The target was the bacterial DNA mismatch endonuclease Vsr.

Target sequence: MRRHRGDIMSPEKRSYVMSRIRGKDTGPERAVSEALMSRGWEFETHAKDLPGRPDILFRTSMVAVFIDGDFWHGWRFPVWRDKLSEAWEAKIEANRQRDARNFRKLRRSGWTVIRLWEHQVLQDLHNCIARIESLLPSRRSRRRIPRE

Starting binder sequence: MKYSKEERDELIKEIKEELVEEGLMSAEEFDKRVDKMESHVEDGDGEKTIDATLEFIAAIAEKMKDKVDPDGFKKTPYFQAGIFLAVVLMKVK

Predicted complex (target, then binder):
Amino acid sequence: MRRHRGDIMSPEKRSYVMSRIRGKDTGPERAVSEALMSRGWEFETHAKDLPGRPDILFRTSMVAVFIDGDFWHGWRFPVWRDKLSEAWEAKIEANRQRDARNFRKLRRSGWTVIRLWEHQVLQDLHNCIARIESLLPSRRSRRRIPRE
Amino acid sequence: MKYSKEERDELIKEIKEELVEEGLMSAEEFDKRVDKMESHVEDGDGEKTIDATLEFIAAIAEKMKDKVDPDGFKKTPYFQAGIFLAVVLMKVK
């Protein structure tokens, strides 16, 4: 039985508010992907066949890129974890542990794993791109853009 | 992707009005938290700015804990509003 809040989860209200909030920016994943494409790099997106489903993948170079939300993946979590209820704290901690396991699996399989935090992309996209490029062995391999 | 001061102030006002109307944060608490975030931006302390932003999102999450589980909260406009507020504050010249 609903009590006093009303239905703040209605699809219509959710869509309207999101539209007003998002109108000025693109998401961090899209920003990184578009910047890499404009620089001529060849890569896959949303690789479903790998642990953690890396957001961006350079398969020939064996570089896996994760672009992670600060809240959900717990950036500096020890600093703010005490602001959450036990259920919420457990959820974020589980995400952090799952990330560690996935990164470990990838590294054991020969992948170089880089994580870019949401705020890092929003604050300095150029630096994020430079960090990715520093892990790639050659700039001459950027002839094709993956369809996915 | 800069916001003019007018655009920033309007967006902050809209977020505040939504949160207060929905009972997710008092006007006083909202102003205190945003003032804290802005203070860290002015000081050039990027880490503390993000920490304060995550505390802001956590406060909303706690208000909603009896209404939605964590995955449900992620789907609300209020989760995105917190992230977007950080973007608006950090991209002011």

All structures and outcomes described here were predicted by computation, and none was measured experimentally.

## Trial 1

The substitution L54F, in helix 3 of the binder, was predicted to weaken binding greatly. Leu54 had rested against target Asp70, Phe71, Trp75 and Trp80, and phenylalanine kept all but Trp75. Binder Asp51 also lost contact with target Val79, as did binder Ala58 and Glu62 with target Leu84. The bulkier ring may have kept the helix from seating closely. The starting design remained the incumbent.

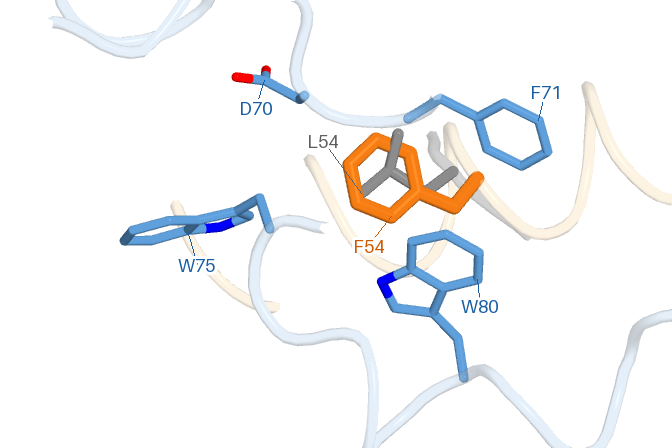
L54F beside target Asp70, Phe71, Trp75 and Trp80, with the old side chain in gray, the new one in orange and target residues in blue. The close-ups each come from a single predicted structure, whose polar contacts are dashed; the text goes by what most predictions agree on, which may be fewer bonds.

## Trial 2

Together, L54Y and I57V in helix 3 sharply reduced predicted binding. Both original side chains had touched target Phe71, but the variant could not be placed reliably on the target. Tyrosine added bulk and a hydroxyl, while valine shortened a hydrophobic side chain; this trial did not separate their effects.

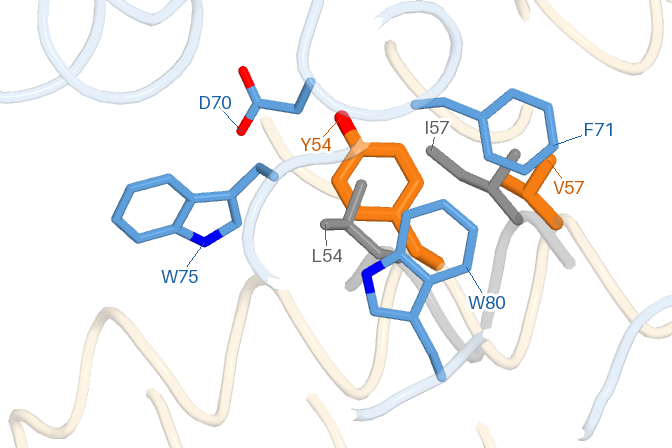
L54Y and I57V with target Asp70, Phe71, Trp75 and Trp80.

## Trial 3

P70R in helix 4 and P77I in helix 5 were predicted to destabilize the complex severely. Binder Pro70 had lain against target Trp72, Trp88 and Lys91, and Pro77 against target Met18. No dependable binding mode emerged for the variant. Repulsion between arginine and target Lys91 was one possible cause, and altered backbone geometry after losing the prolines was another.

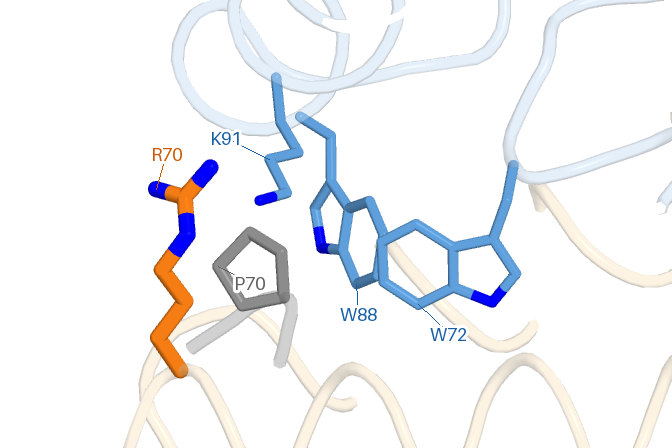
P70R, overlaid on the incumbent's pose, with target Trp72, Trp88 and Lys91.

## Trial 4

A variant carrying R33H in helix 2 and L54Y in helix 3 was expected to be a much weaker binder. Binder Arg33 had made no persistent target contact, whereas Leu54 had sat among the target's aromatic rings. The variant's position on the target was uncertain. Because L54Y had also appeared in trial 2, it was the likelier cause.

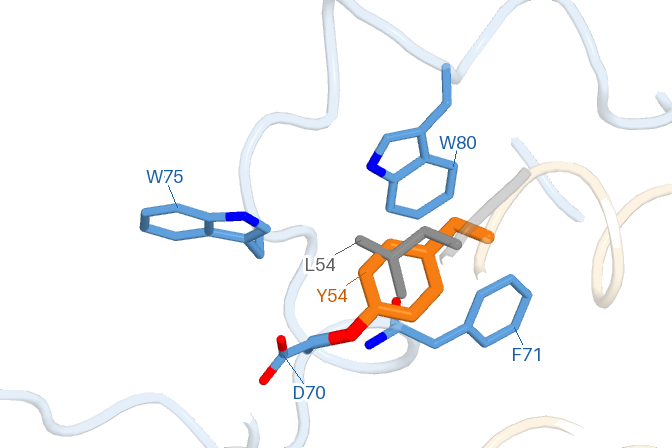
L54Y among target Asp70, Phe71, Trp75 and Trp80.

## Trial 5

With L54Y alone, predicted binding was greatly reduced. The leucine's packing again gave way to an ill-defined complex, so this substitution was sufficient for a loss like those in trials 2 and 4. Taken with L54F, the result suggested that this largely aromatic target pocket accommodated a branched aliphatic side chain better than another ring.

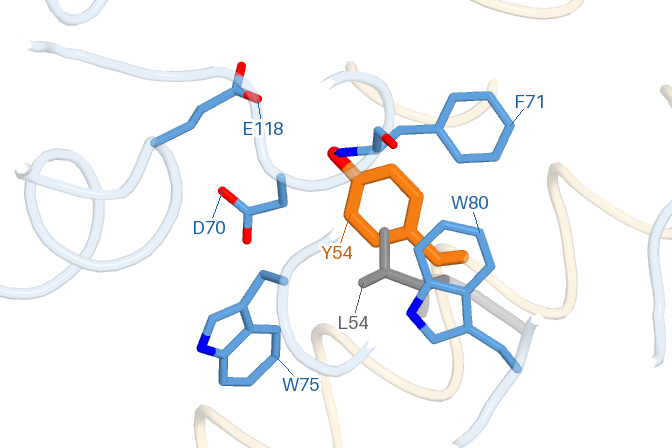
L54Y with target Asp70, Phe71, Trp75, Trp80 and Glu118.

## Trial 6

The helix 3 pair E47H and I50L was predicted to weaken binding substantially. Histidine still touched target Arg76 but lacked the salt bridge that Glu47 had formed with it. Leu50, like isoleucine, contacted target Trp75 and His119. The missing charge pair offered the simplest explanation, although the changed branching at position 50 could also have mattered.

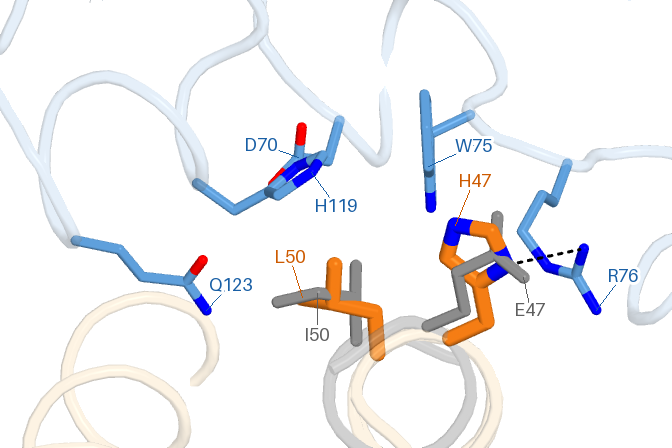
E47H and I50L with target Asp70, Trp75, Arg76, His119 and Gln123.

## Trial 7

E62K, a charge reversal in helix 3, reduced predicted binding. Glu62 had packed against target Leu84 and Ser85, forming hydrogen bonds with both the backbone and side chain of the serine. Lysine only grazed target Lys83. Its ammonium group could not replace the carboxylate as a hydrogen-bond acceptor, which probably loosened this part of the interface.

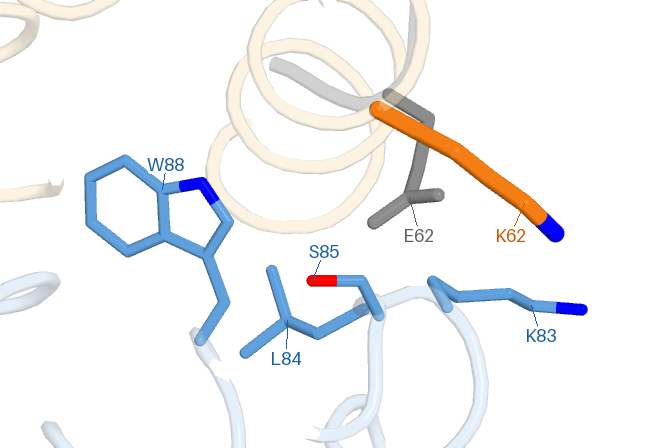
E62K near target Lys83, Leu84, Ser85 and Trp88.

## Trial 8

Combining I50R in helix 3 with F84W in helix 5 was predicted to destabilize the complex greatly. Arg50 retained contact with target Trp75 and His119 and added a salt bridge to target Asp70. Trp84 kept the phenylalanine's contact with target Ile21 and also reached target Asp25. These gains did not explain the outcome, though partly burying a charge or fitting a larger ring might have been costly.

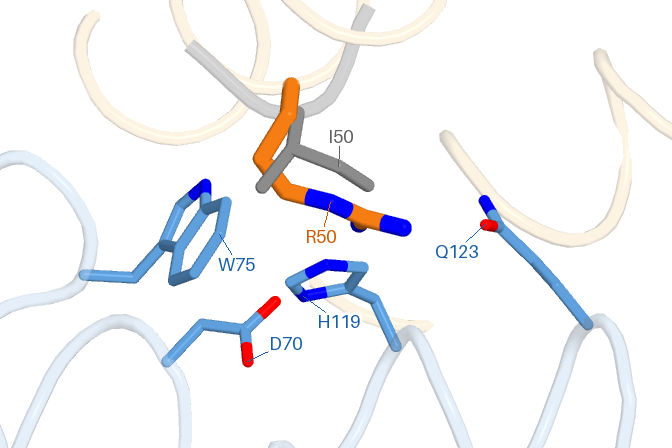
I50R with target Asp70, Trp75, His119 and Gln123.

## Trial 9

The helix 5 substitution M90E was expected to give a far weaker binder. Methionine had leaned on target Gln123, whereas glutamate scarcely reached it. Placing a shorter, charged side chain there may have carried a desolvation cost, but the small contact change did not fully account for so large an effect.

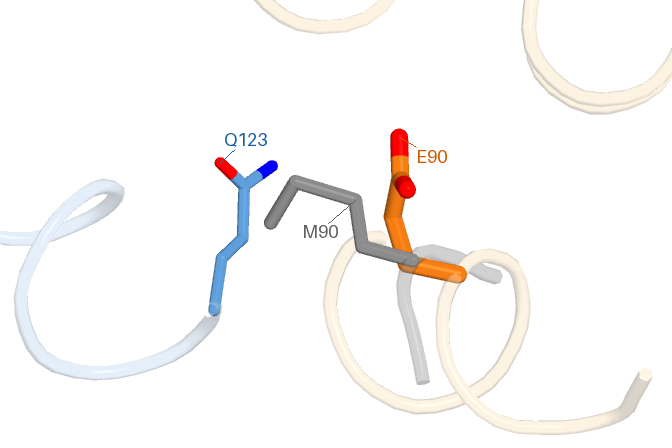
M90E beside target Gln123.

## Trial 10

L54K in helix 3 and Q80D in helix 5 left predicted binding much reduced. Binder Leu54 had occupied the aromatic pocket, while Gln80 had only brushed target Ile21. The variant had no reliable docked arrangement. A charged lysine was plausibly ill suited to that mostly nonpolar pocket, although a contribution from aspartate could not be excluded.

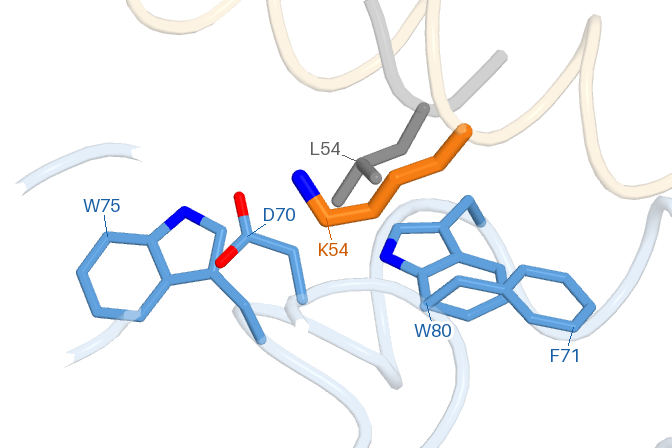
L54K among target Asp70, Phe71, Trp75 and Trp80.

## Trial 11

After P70Y in helix 4, predicted binding was essentially unchanged. Tyrosine preserved the proline's contacts with target Trp72, Trp88 and Lys91 and added a hydrogen bond to target Asn95. Binder Phe73 also gained contact with target Trp72. The site apparently had room for a ring, but the extra interactions brought no clear benefit, and the substitution was not retained.

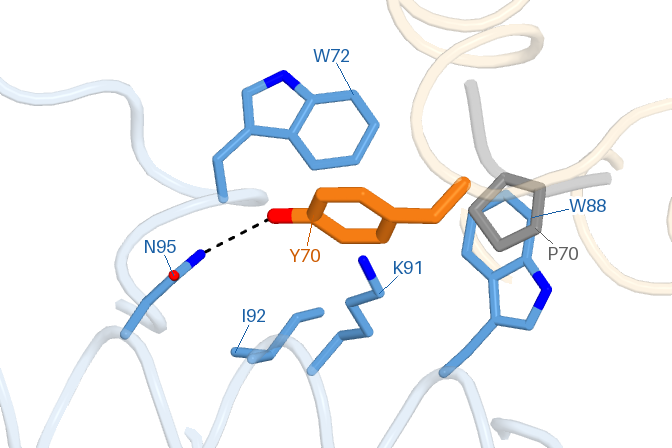
P70Y with target Trp72, Trp88, Lys91, Ile92 and Asn95.

## Trial 12

E14Q in helix 1 and E55L in helix 3 were predicted to leave binding about the same. Gln14 lost the glutamate's salt bridge to target Arg20 and found no lasting partner. Leu55 maintained contact with target Lys83 and extended to target Trp80. Either the new hydrophobic packing offset the lost charge pair, or neither mattered much. The incumbent was kept.

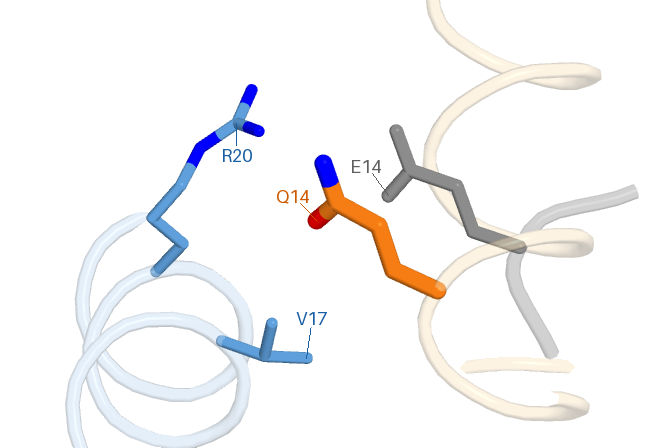
E14Q near target Val17 and Arg20.

## Trial 13

Pairing I50L in helix 3 with P77N in helix 5 was predicted to weaken binding severely. Ile50 had contacted target Trp75 and His119, and Pro77 target Met18, but the variant's placement was too uncertain to assign new contacts. Both binder positions had figured in earlier large losses, always alongside another substitution, so their individual importance remained unresolved.

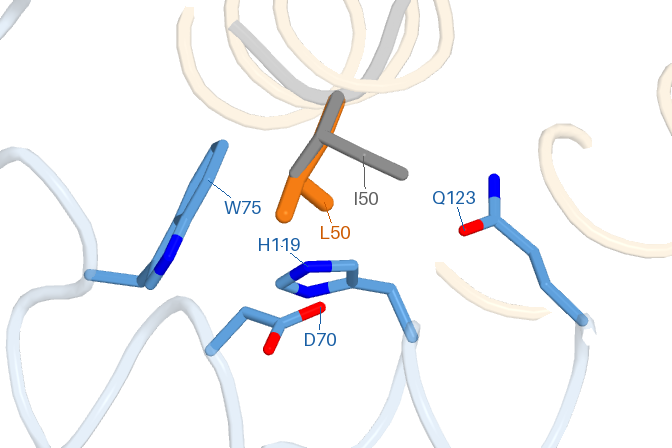
I50L, overlaid on the incumbent's pose, with target Asp70, Trp75, His119 and Gln123.

## Trial 14

With P70D in helix 4 and M90A in helix 5, the design was expected to be a weaker binder. Asp70 stayed against target Trp72 and Lys91, forming a salt bridge with the latter, but lost target Trp88. Ala90 no longer held target Gln123. Elsewhere, the backbone of binder Ala61 gained a hydrogen bond to target Trp88, and binder Phe73 met target Trp72. Lost packing at either substituted position may have outweighed these additions.

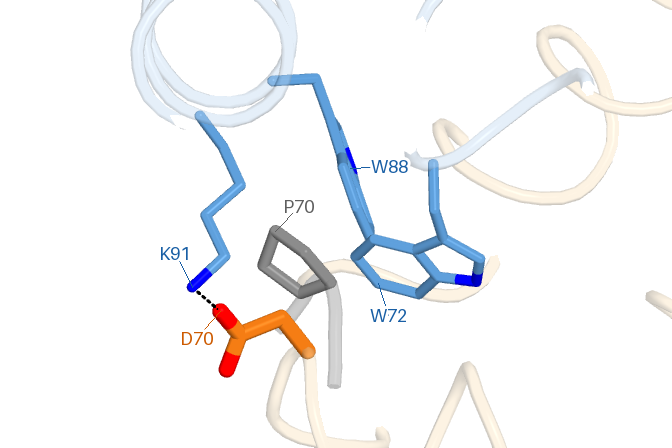
P70D with target Trp72, Trp88 and Lys91.

## Trial 15

Q80S, in helix 5, was predicted to strengthen binding. Glutamine and serine both made only glancing contact with target Ile21, so the contacts did not explain the gain. A small, neutral side chain may have let the helix settle more easily beside the target. This variant replaced the starting design as the incumbent.

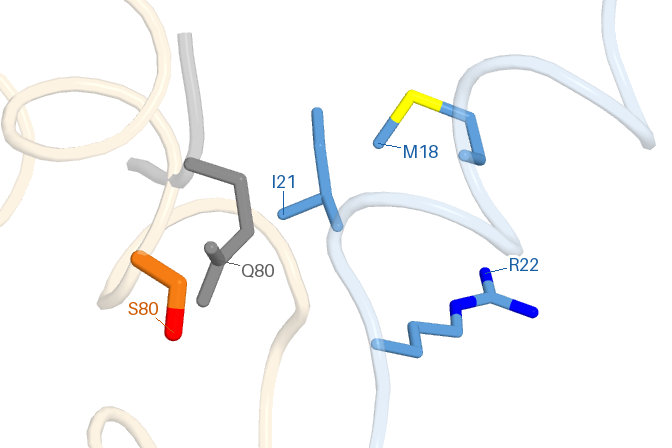
Q80S near target Met18, Ile21 and Arg22.

## Trial 16

Adding F56L in helix 3 and F84K in helix 5 improved predicted binding. Neither residue at binder position 56 engaged the target consistently, and Lys84 preserved the phenylalanine's packing against target Ile21, presumably through its aliphatic stem. New contacts appeared along helix 5, joining binder Ala81, Ile83 and Val87 to target Ile21, His119 and Gln123, respectively. Removing one or both rings may have allowed a closer fit. Both substitutions joined Q80S in the incumbent.

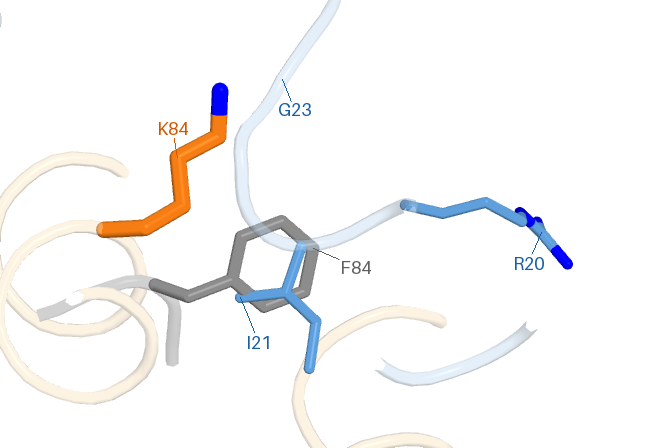
F84K with target Arg20, Ile21 and Gly23.

## Trial 17

E22R in helix 1 and F79H in helix 5 were together predicted to stabilize the complex. Glu22 had lacked a regular target partner, and arginine brought a like charge near target Arg14. Phe79 had contacted target Phe71 and Trp72, whereas histidine kept only Trp72. Neither change looked favorable from its contacts, leaving the improvement unexplained. The pair was carried into the new incumbent.

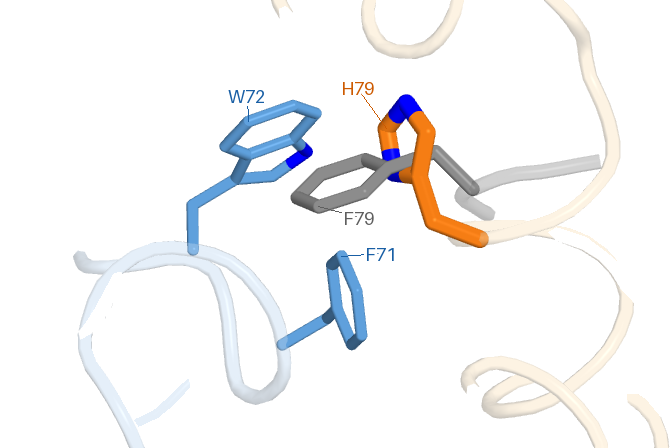
F79H beside target Phe71 and Trp72.

## Trial 18

The helix 4 substitutions F73I and K74E reduced predicted binding. In the incumbent, Phe73 had spanned target Phe71, Trp72 and Trp88, but isoleucine reached only Trp88. Glu74, like lysine, lay against target Trp72, and the backbone of binder Ala61 gained a hydrogen bond to target Trp88. Lost aromatic packing seemed the likelier cause, though the charge reversal was not tested separately. Neither substitution was kept.

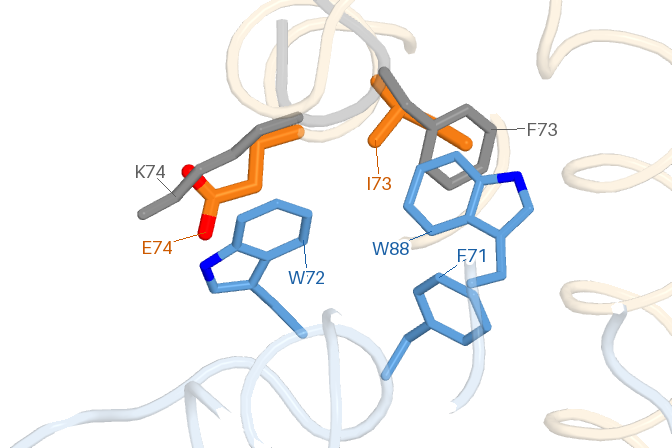
F73I and K74E with target Phe71, Trp72 and Trp88.

## Final design and target preferences

The best design carried E22R, F56L, F79H, Q80S and F84K, and was expected to be a much stronger binder than the starting design.

Final binder sequence: MKYSKEERDELIKEIKEELVERGLMSAEEFDKRVDKMESHVEDGDGEKTIDATLELIAAIAEKMKDKVDPDGFKKTPYHSAGIKLAVVLMKVK

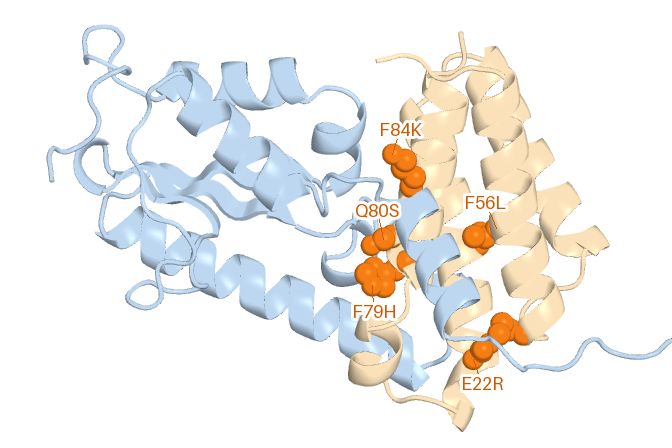
The whole final complex, with the target in pale blue, the binder in pale orange and side chains that differ from the start as orange spheres.

In this confidently modelled complex, binder helix 3 carried much of the interface. The predictions favored leucine at position 54, against target Asp70, Phe71, Trp75 and Trp80, and a hydrogen-bond-accepting glutamate at position 62, facing target Ser85. Acidic side chains at binder positions 47 and 51 paired with target Arg76, and hydrophobic Ile50 covered target Trp75 and His119, although none of these three was varied alone.

In helix 4, the predictions accepted proline or tyrosine at position 70 and appeared to favor aromatic Phe73, both positions facing target Trp72 and Trp88. Helix 5 supplied nonpolar packing, with Pro77 on target Met18, Ala81 on target Ile21, and Ile83 and Val87 around target His119. Binder Lys91 formed a hydrogen bond to the backbone of target Gln123. Serine was favored over glutamine at binder position 80, while F56L with F84K, and E22R with F79H, were supported only as pairs.

The predictions argued against aromatic rings and probably lysine at binder position 54, lysine at 62 and glutamate at 90, and more tentatively against replacing Ile50 or Pro77. An added salt bridge or hydrogen bond did not ensure a gain. Overall, they favored preserving the contacts of helix 3 while adjusting the periphery, notably with less bulky side chains along helix 5.